# Side-chain substitutions in a minibinder against a peptidyl-prolyl isomerase

The target is a peptidyl-prolyl cis-trans isomerase from a Planctomycetota bacterium.

Target sequence: MQGAAGRGGASGLAFLSQAGNRTQAFASLAGAARVAAPQTSSTDLVTTLTGIRYRVTQGGSGTVPTSGQRVSTHYTGWLLDGSKFDSSRDRGTPFEFTLGTGAVIAGWDQLIAEMKPGERRTAIIPANLAYGSTARPGIPANSTLVFDIELLSAR

Starting binder sequence: QNYDKDENIKNLKRKKELRKKIELYLSGEIKASDFTDEDMEELRKAAKGRPVAEFFYELIEHDKQ

Folding the sequences together gives this model.
Amino acid sequence: MQGAAGRGGASGLAFLSQAGNRTQAFASLAGAARVAAPQTSSTDLVTTLTGIRYRVTQGGSGTVPTSGQRVSTHYTGWLLDGSKFDSSRDRGTPFEFTLGTGAVIAGWDQLIAEMKPGERRTAIIPANLAYGSTARPGIPANSTLVFDIELLSAR
Amino acid sequence: QNYDKDENIKNLKRKKELRKKIELYLSGEIKASDFTDEDMEELRKAAKGRPVAEFFYELIEHDKQ
């Protein structure tokens, strides 16, 4: 996978039992009220100029990373139908890459460049900012992807 | 548990239709108000322990305000 899981990416082999999905990250965000705004995150959906749609689920602090920095992330990726195709959390190891160099899908380079360390987002990345018409293991051609991305650090 | 073949086919069709509706919403071709109460109930049921469905349920429910 060229995208979030890095370019070494036969990680499609980890596509995955639904049991791994049961970490319940979203349920805790909405737990007290079905439509209530959470305290430390935005309930507003943001749409970027390039068509990424995202919601901040955990705020961060400090300065956003710049192109060329090494970033460390935890992420989970799903298709729109809810099928998980990859997760660093399932492996227990953060995923590191150099930002802004095309080491990951374009939507990741764009999104993470605007995240402060510690920030977490759920993001909908259209196919043209992901893998486009190129199919990948567990990701059909022209797939819109949903990611839960946490920026752990940048250096 | 073995479902009746006809009922299993109906469930698959409903899931496909809702997914297509979500895609149209994401593209801006339909609005949150185009999701019926039945659509929202299907999303709510699907959201049990499924982060993507939970995300879309919350997103569309909020946008229907």
């Amino acid at each position: 996978m060229q995208g979030a899981a890095g370019r070494g990416g036969a990680s499609g082999l980890a596509f995955l039992s639904q049991a791994g999905n049961r970490t319940q990250a979203f349920a805790s965000l909405a737990g007290a009220a079905r439509v209530a705004a959470p305290q430390t995150s935005s309930t507003d959906l943001v749409t970027t100029l390039t068509g990424i749609r995202y919601r901040v689920t955990q705020g961060g602090s400090g300065t956003v990373p710049t192109s060329g920095q090494r970033v460390s992330t935890h992420y989970t990726g799903w298709l729109l139908d809810g099928s998980k195709f990859d997760s660093s959390r399932d492996r227990g190891t953060p995923f590191e890459f150099t930002l802004g160099t095309g080491a990951v899908i374009a939507g990741w380079d764009q999104l993470i460049a605007e995240m402060k360390p510690g920030e977490r987002r759920t993001a909908i990345i259209p196919a043209n900012l992901a893998y486009g018409s190129t199919a990948r293991p567990g990701i059909p051609a022209n797939s819109t992807l949903v990611f839960d991305i946490e920026l752990l650090s940048a250096r | 548990q073995n479902y009746d073949k006809d009922e299993n086919i109906k469930n698959l069709k409903r899931k496909k239709e809702l997914r297509k509706k979500i895609e149209l919403y994401l593209s801006g071709e339909i609005k949150a108000s185009d999701f019926t109460d039945e659509d929202m109930e299907e999303l709510r049921k699907a959201a049990k322990g499924r982060p993507v469905a939970e995300f879309f349920y919350e997103l569309i429910e909020h946008d229907k305000q």

All structures and outcomes here are computed rather than measured, with the effect of each change inferred from the predicted interface.

## Trial 1: K5L and R14N

K5L and R14N remove positive charges from binder helix 1, where neither original residue steadily touches the target. The variant is predicted to behave as a poorer binder than the starting sequence, which remains the working design. The new residues make no lasting contact either, although the pose shifts. The contacts do not explain the loss.

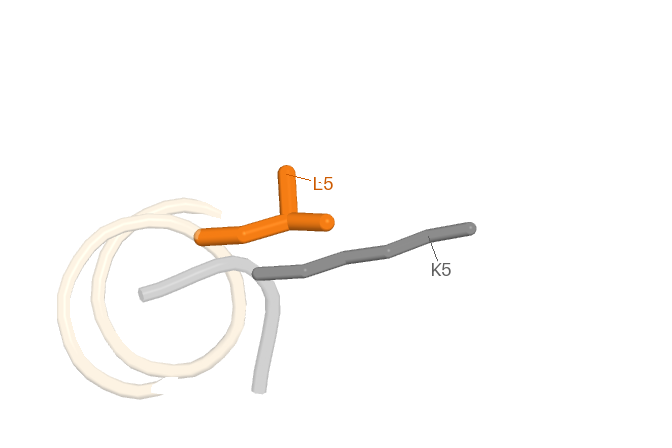
K5L, with the old side chain gray and the new one orange; target residues, blue in other close-ups, are too distant to appear. These views use one predicted model apiece and draw its polar contacts as dashes; a bond that most other predictions lack is treated as absent in the text.

## Trial 2: I22F and D39M

I22F in helix 1 and D39M in helix 2 replace residues with no stable target contact. The pair is thought to leave the binder far better able to bind, and the variant becomes the working design.

F22 only grazes target L80, and M39 has no steady partner. The pose shifts, however: binder R19 gains target L80, and binder F55 and H62 gain target L45, while binder F56 loses target V146. The benefit may come indirectly from reseating the helices, and neither substitution can be credited alone.

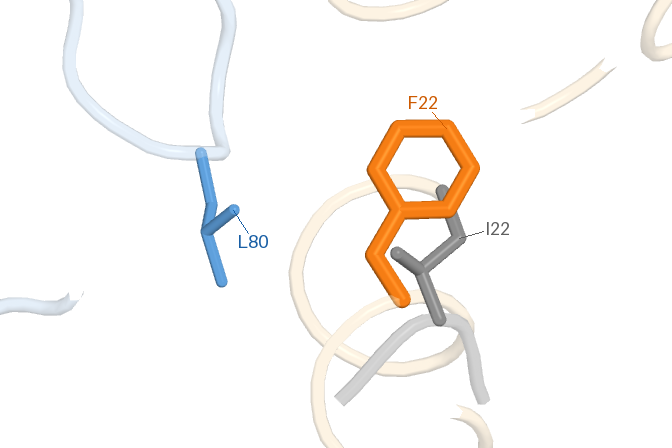
I22F beside target L80.

## Trial 3: R19Q and L26S

R19Q and L26S both alter helix 1, where R19 rests against target L80 and D81, and L26 against target R53, L80 and I124. The resulting binder is predicted to be much looser than the working design, which stands.

Q19 keeps the same partners, but S26 has none. Binder F55 also loses target L45 and R55, and new contacts, including a hydrogen bond from binder Y25 to target R53, do not compensate. Serine is probably too small and polar to cover this nonpolar patch, though the lost charge at position 19 may also matter.

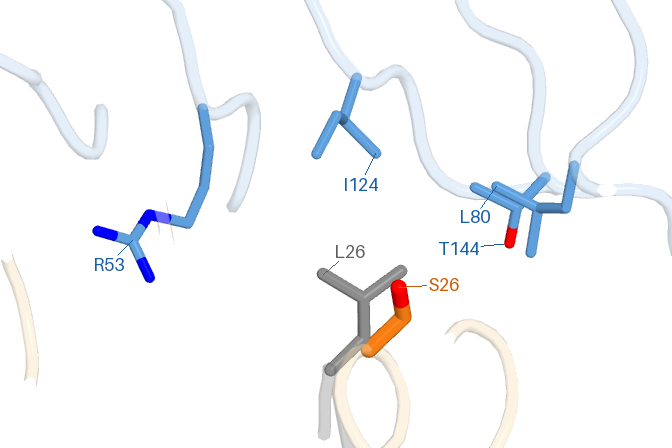
L26S with target R53, L80, I124 and T144.

## Trial 4: L26I and F55L

L26I changes the same leucine, while F55L replaces a helix 3 ring that lies against target L45, Y54, R55, T122 and I124. With these substitutions, the binder is expected to bind far less avidly, and both are discarded.

In a shifted pose, I26 retains only target I124, and L55 only target T122. Both side chains are still hydrophobic, so shape seems to matter: isoleucine branches closer to the backbone than leucine, and leucine lacks the broad face of phenylalanine.

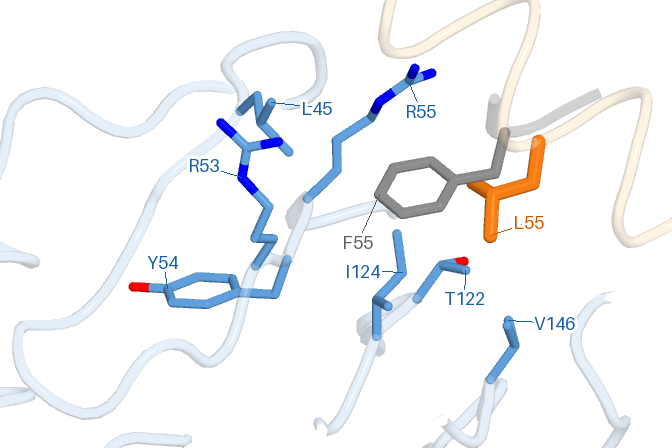
F55L among target L45, Y54, R55, T122 and I124.

## Trial 5: F22L and Y25Q

F22L and Y25Q remove aromatic rings from helix 1, where F22 brushes target L80 and Y25 brushes target R53. In the prediction, this variant falls far short of the working design and is set aside. No reliable pose emerges. Such light contacts hardly explain the loss, but one or both rings may help support the binder's own helices.

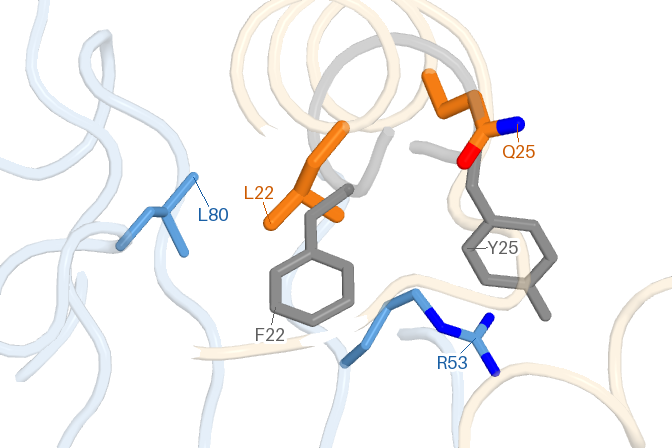
F22L and Y25Q near target R53 and L80.

## Trial 6: F55M and F56I

F55M and F56I make neighboring helix 3 residues aliphatic. F55 covers the target's strand surface around T122 and I124, and F56 meets target L80 and I124. The variant behaves computationally as a severely compromised binder and is not kept. Its placement on the target is uncertain. Flexible methionine and compact isoleucine plausibly fail to reproduce the packing of the rigid rings.

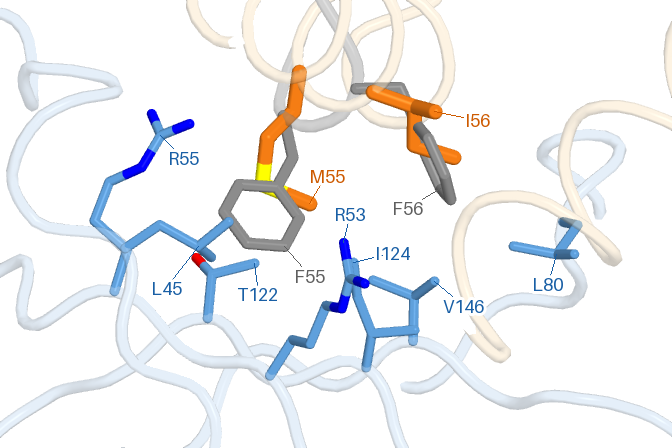
F55M and F56I with target L45, R55, L80, T122 and I124.

## Trial 7: F55D and F56Y

F55D puts a carboxylate in place of the ring over target T122 and I124, and F56Y adds a hydroxyl to the ring against target L80. The variant is thought to be far less able to bind, so the working design stays. No pose is predicted with confidence. Aspartate might seem a good partner for nearby target R55, but it offers little nonpolar surface and is costly to remove from water.

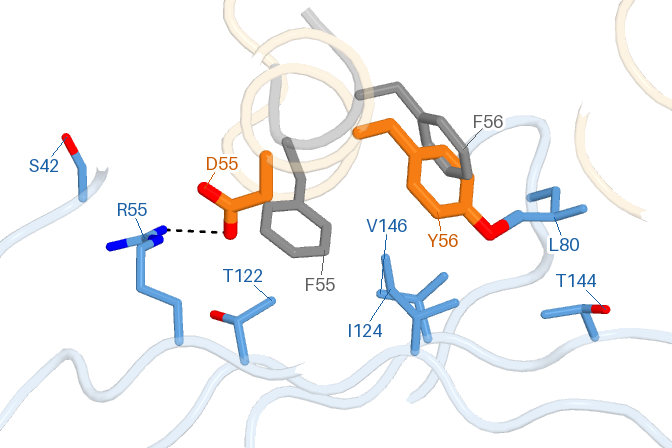
F55D and F56Y with target R55, L80, T122 and I124.

## Trial 8: F55A and F56Y

F55A and F56Y revisit the phenylalanines that flank target I124, this time cutting position 55 to a methyl group. The modelled result is a much looser binder, and neither substitution is adopted. Again there is no dependable pose. With no new charge present, lost ring packing is a plausible common cause. Tyrosine at 56 appears in both variants, so its own effect remains unknown.

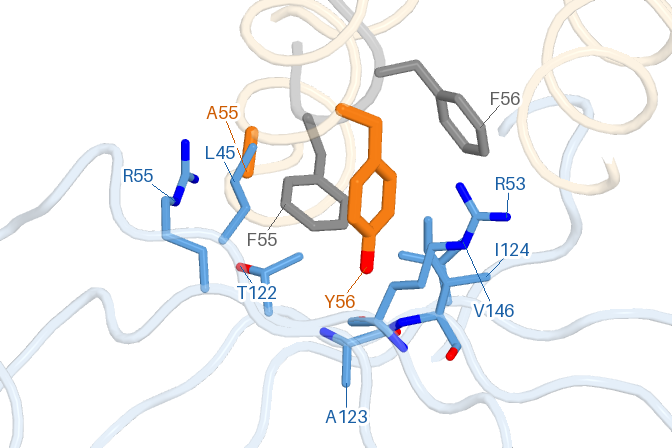
F55A and F56Y laid onto the working design's pose, near target L45, R55, T122 and I124.

## Trial 9: L26W and F56L

L26W enlarges one binder residue and F56L shrinks another, both of which contact target L80 and I124. With this exchange, the binder is predicted to bind much less avidly, and the working design is retained. The variant cannot be placed confidently. Bulk added on helix 1 apparently does not replace bulk removed from helix 3, and tryptophan may itself crowd the site.

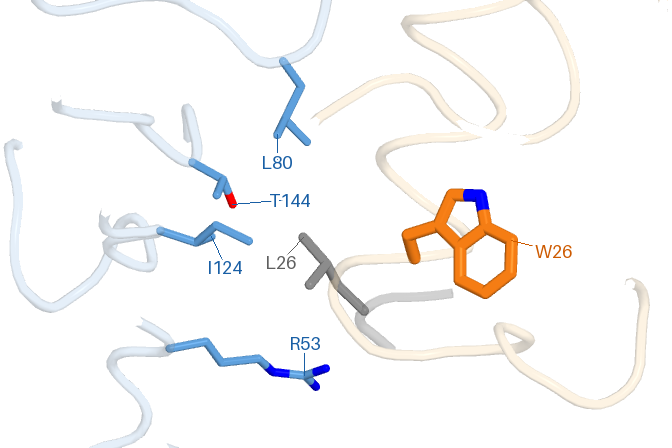
L26W laid onto the working design's pose, with target R53, L80, I124 and T144.

## Trial 10: F55W and L59F

F55W and L59F enlarge residues a turn apart on helix 3. Both originals touch target L45, and F55 extends across to target T122 and I124. This binder is computed to underperform the working design by a wide margin and is dropped.

W55 keeps target T122 but otherwise moves to target W78, V146 and D148, while F59 covers target L45, R55 and I124. Binder H62 gains a hydrogen bond to the backbone of target T43, and binder R19 loses target D81. The larger rings find partners, but perhaps at the expense of a closer original fit.

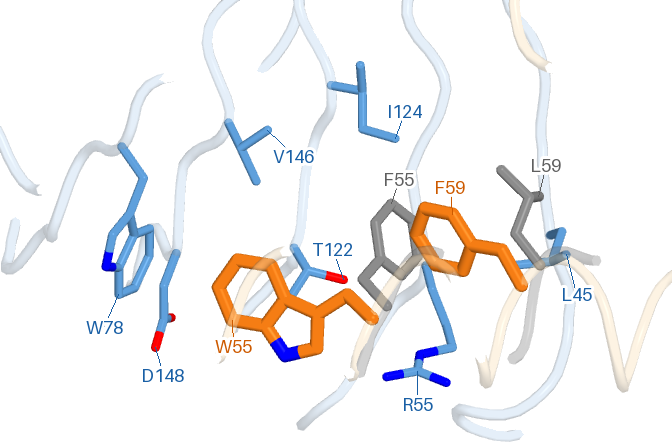
F55W and L59F with target L45, R55, W78, T122, I124, V146 and D148.

## Trial 11: V52M and E58F

V52M and E58F also lie on helix 3. V52 nestles among target W78, L80, G82 and V146, and E58 forms a salt bridge with target R55. The variant is predicted to act as a greatly weakened binder and is not carried forward.

M52 keeps valine's partners, and F58 lies against target T43, L45 and R55, but the salt bridge is gone. Binder P51 also loses target W78, amid other rearrangements. The missing charge pair, a methionine too long for its site, or both could be responsible.

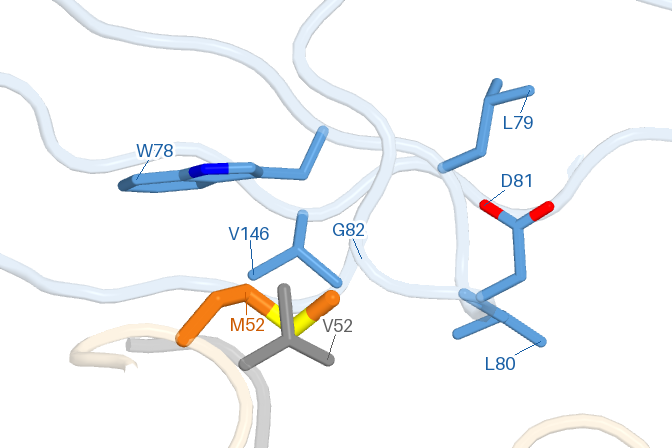
V52M among target W78, L80, G82 and V146.

## Trial 12: K21L and L59I

K21L replaces a helix 1 lysine with no steady target contact, and L59I reshapes the helix 3 leucine that touches target L45. The pair is thought to leave the binder better able to bind, and this variant becomes the working design.

L21 still has no regular partner, while I59 now rests on target I124. As the pose shifts, binder D63 forms a salt bridge with target R53, and binder L26 gives up target R53 and I124. The new packing and charge pair may explain the gain, though a contribution from L21 cannot be excluded.

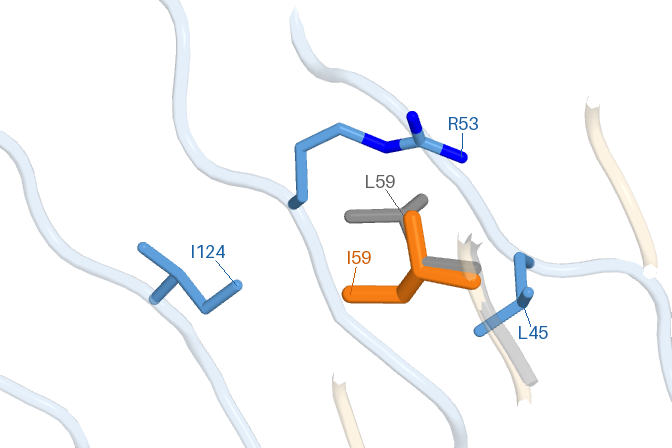
L59I with target L45, R53 and I124, the old binder laid onto the new pose.

## Trial 13: M39L and H62Y

M39L changes a helix 2 residue that now contacts target F15, and H62Y changes a helix 3 residue lying against target L45. The resulting binder is predicted to be about as tight as the working design, which is kept.

The pose shifts and L39 loses target F15, while Y62 preserves the L45 contact. Either ring seems able to serve at 62, and the F15 contact may be dispensable, unless opposing effects cancel.

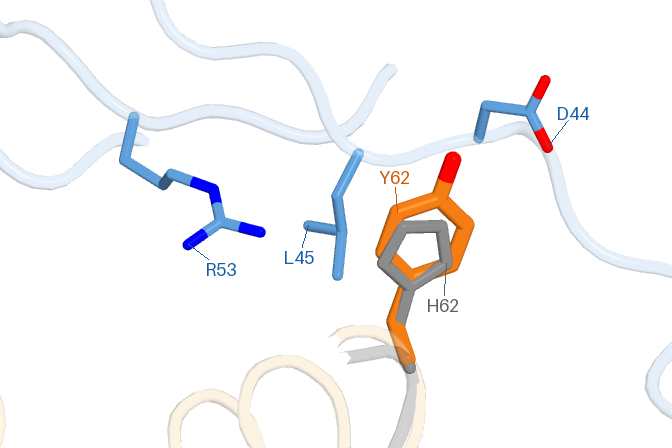
H62Y with target D44, L45 and R53, the old binder laid onto the new pose.

## Trial 14: F22A and V52N

F22A removes the ring that skims target L80, and V52N puts an amide in place of the valine among target W78, L80, G82 and V146. With these changes, the binder is expected to bind far less avidly, and both are rejected. No convincing pose is found. Asparagine probably suits this largely nonpolar site poorly, and alanine may deprive the binder of internal support.

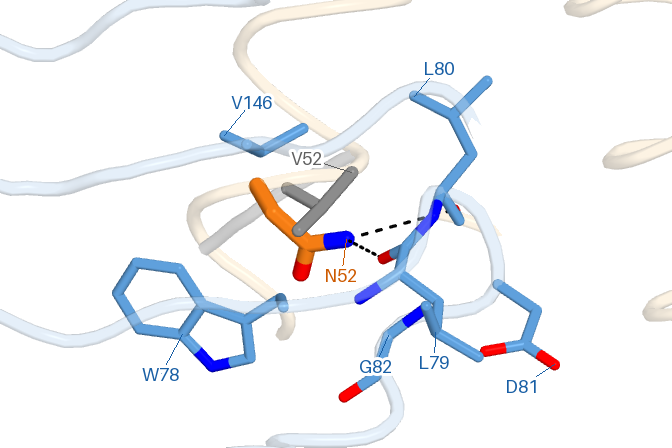
V52N with target W78, L80, G82 and V146.

## Trial 15: K10L and L26N

K10L and L26N alter helix 1, where K10 has no lasting target contact and L26 now leans only on target L80. The variant is predicted to trail the working design badly and is discarded.

The pose shifts, L10 finds no partner, and N26 makes only glancing contact with target L80 and T144. Asparagine resembles leucine in outline, so the loss suggests that nonpolar character matters here too, although K10L may contribute.

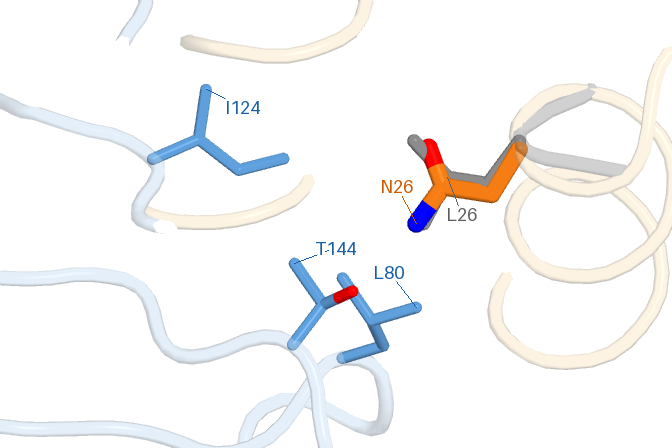
L26N with target L80, I124 and T144, the old binder laid onto the new pose.

## Trial 16: L26V and E58K

L26V shortens the residue against target L80, and E58K reverses the charge paired with target R55. The variant behaves in the model as a much poorer binder, leaving the working design unchanged.

The binder adopts a different pose, in which V26 loses target L80 and merely brushes target T144. K58 still lies against target R55, now bringing like charges together. Repulsion and reduced packing probably both contribute.

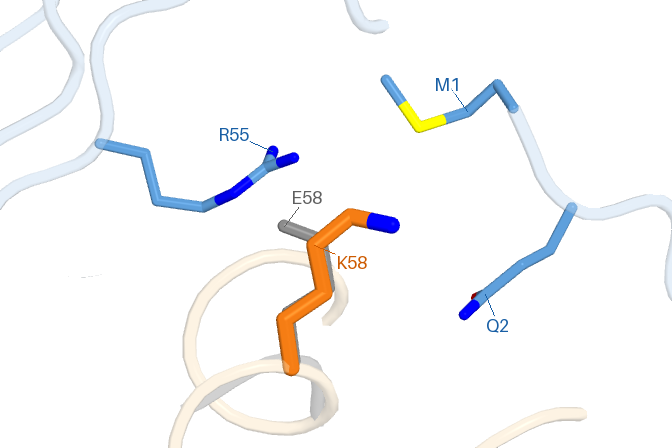
E58K with target M1, Q2 and R55, the old binder laid onto the new pose.

## The final design

The best design is that of trial 12, carrying K21L, I22F, D39M and L59I. It is predicted to bind far better than the starting sequence, and its interface is modelled with confidence.

Final binder sequence: QNYDKDENIKNLKRKKELRKLFELYLSGEIKASDFTDEMMEELRKAAKGRPVAEFFYEIIEHDKQ

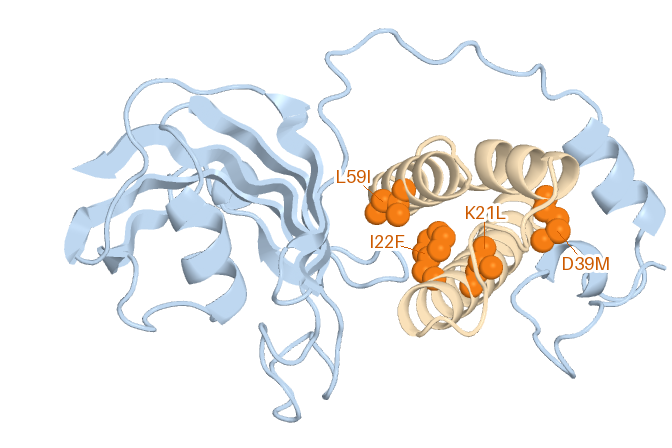
The final complex, with the target pale blue, the binder pale orange and side chains that differ from the start as orange spheres.

## What the target asks of a binder

The predictions favor closely fitted nonpolar side chains over the target's W78, L80, T122, I124 and V146. Binder helix 3 supplies most of them: a compact valine at 52, phenylalanines at 55 and 56, and isoleucine at 59. Helix 1 adds leucine at 26 against target L80, and phenylalanine is favored at 22 despite its slight contact.

Around this core, the predictions favor acidic binder residues facing the target's arginines, E58 with R55 and D63 with R53. In the final model, binder K15 and R19 also meet the target loop around D81, with K15 hydrogen bonding to target S83. Binder positions 39 and 62 appear more tolerant.

The changes to avoid are polar residues at binder positions 26, 52 and 55, loss of the rings at 22, 55 and 56, extra bulk in the core, and loss or reversal of the charge at 58. Because all substitutions came in pairs, these preferences are inferences, strongest at 26 and 55, where varied replacements all accompany large predicted losses.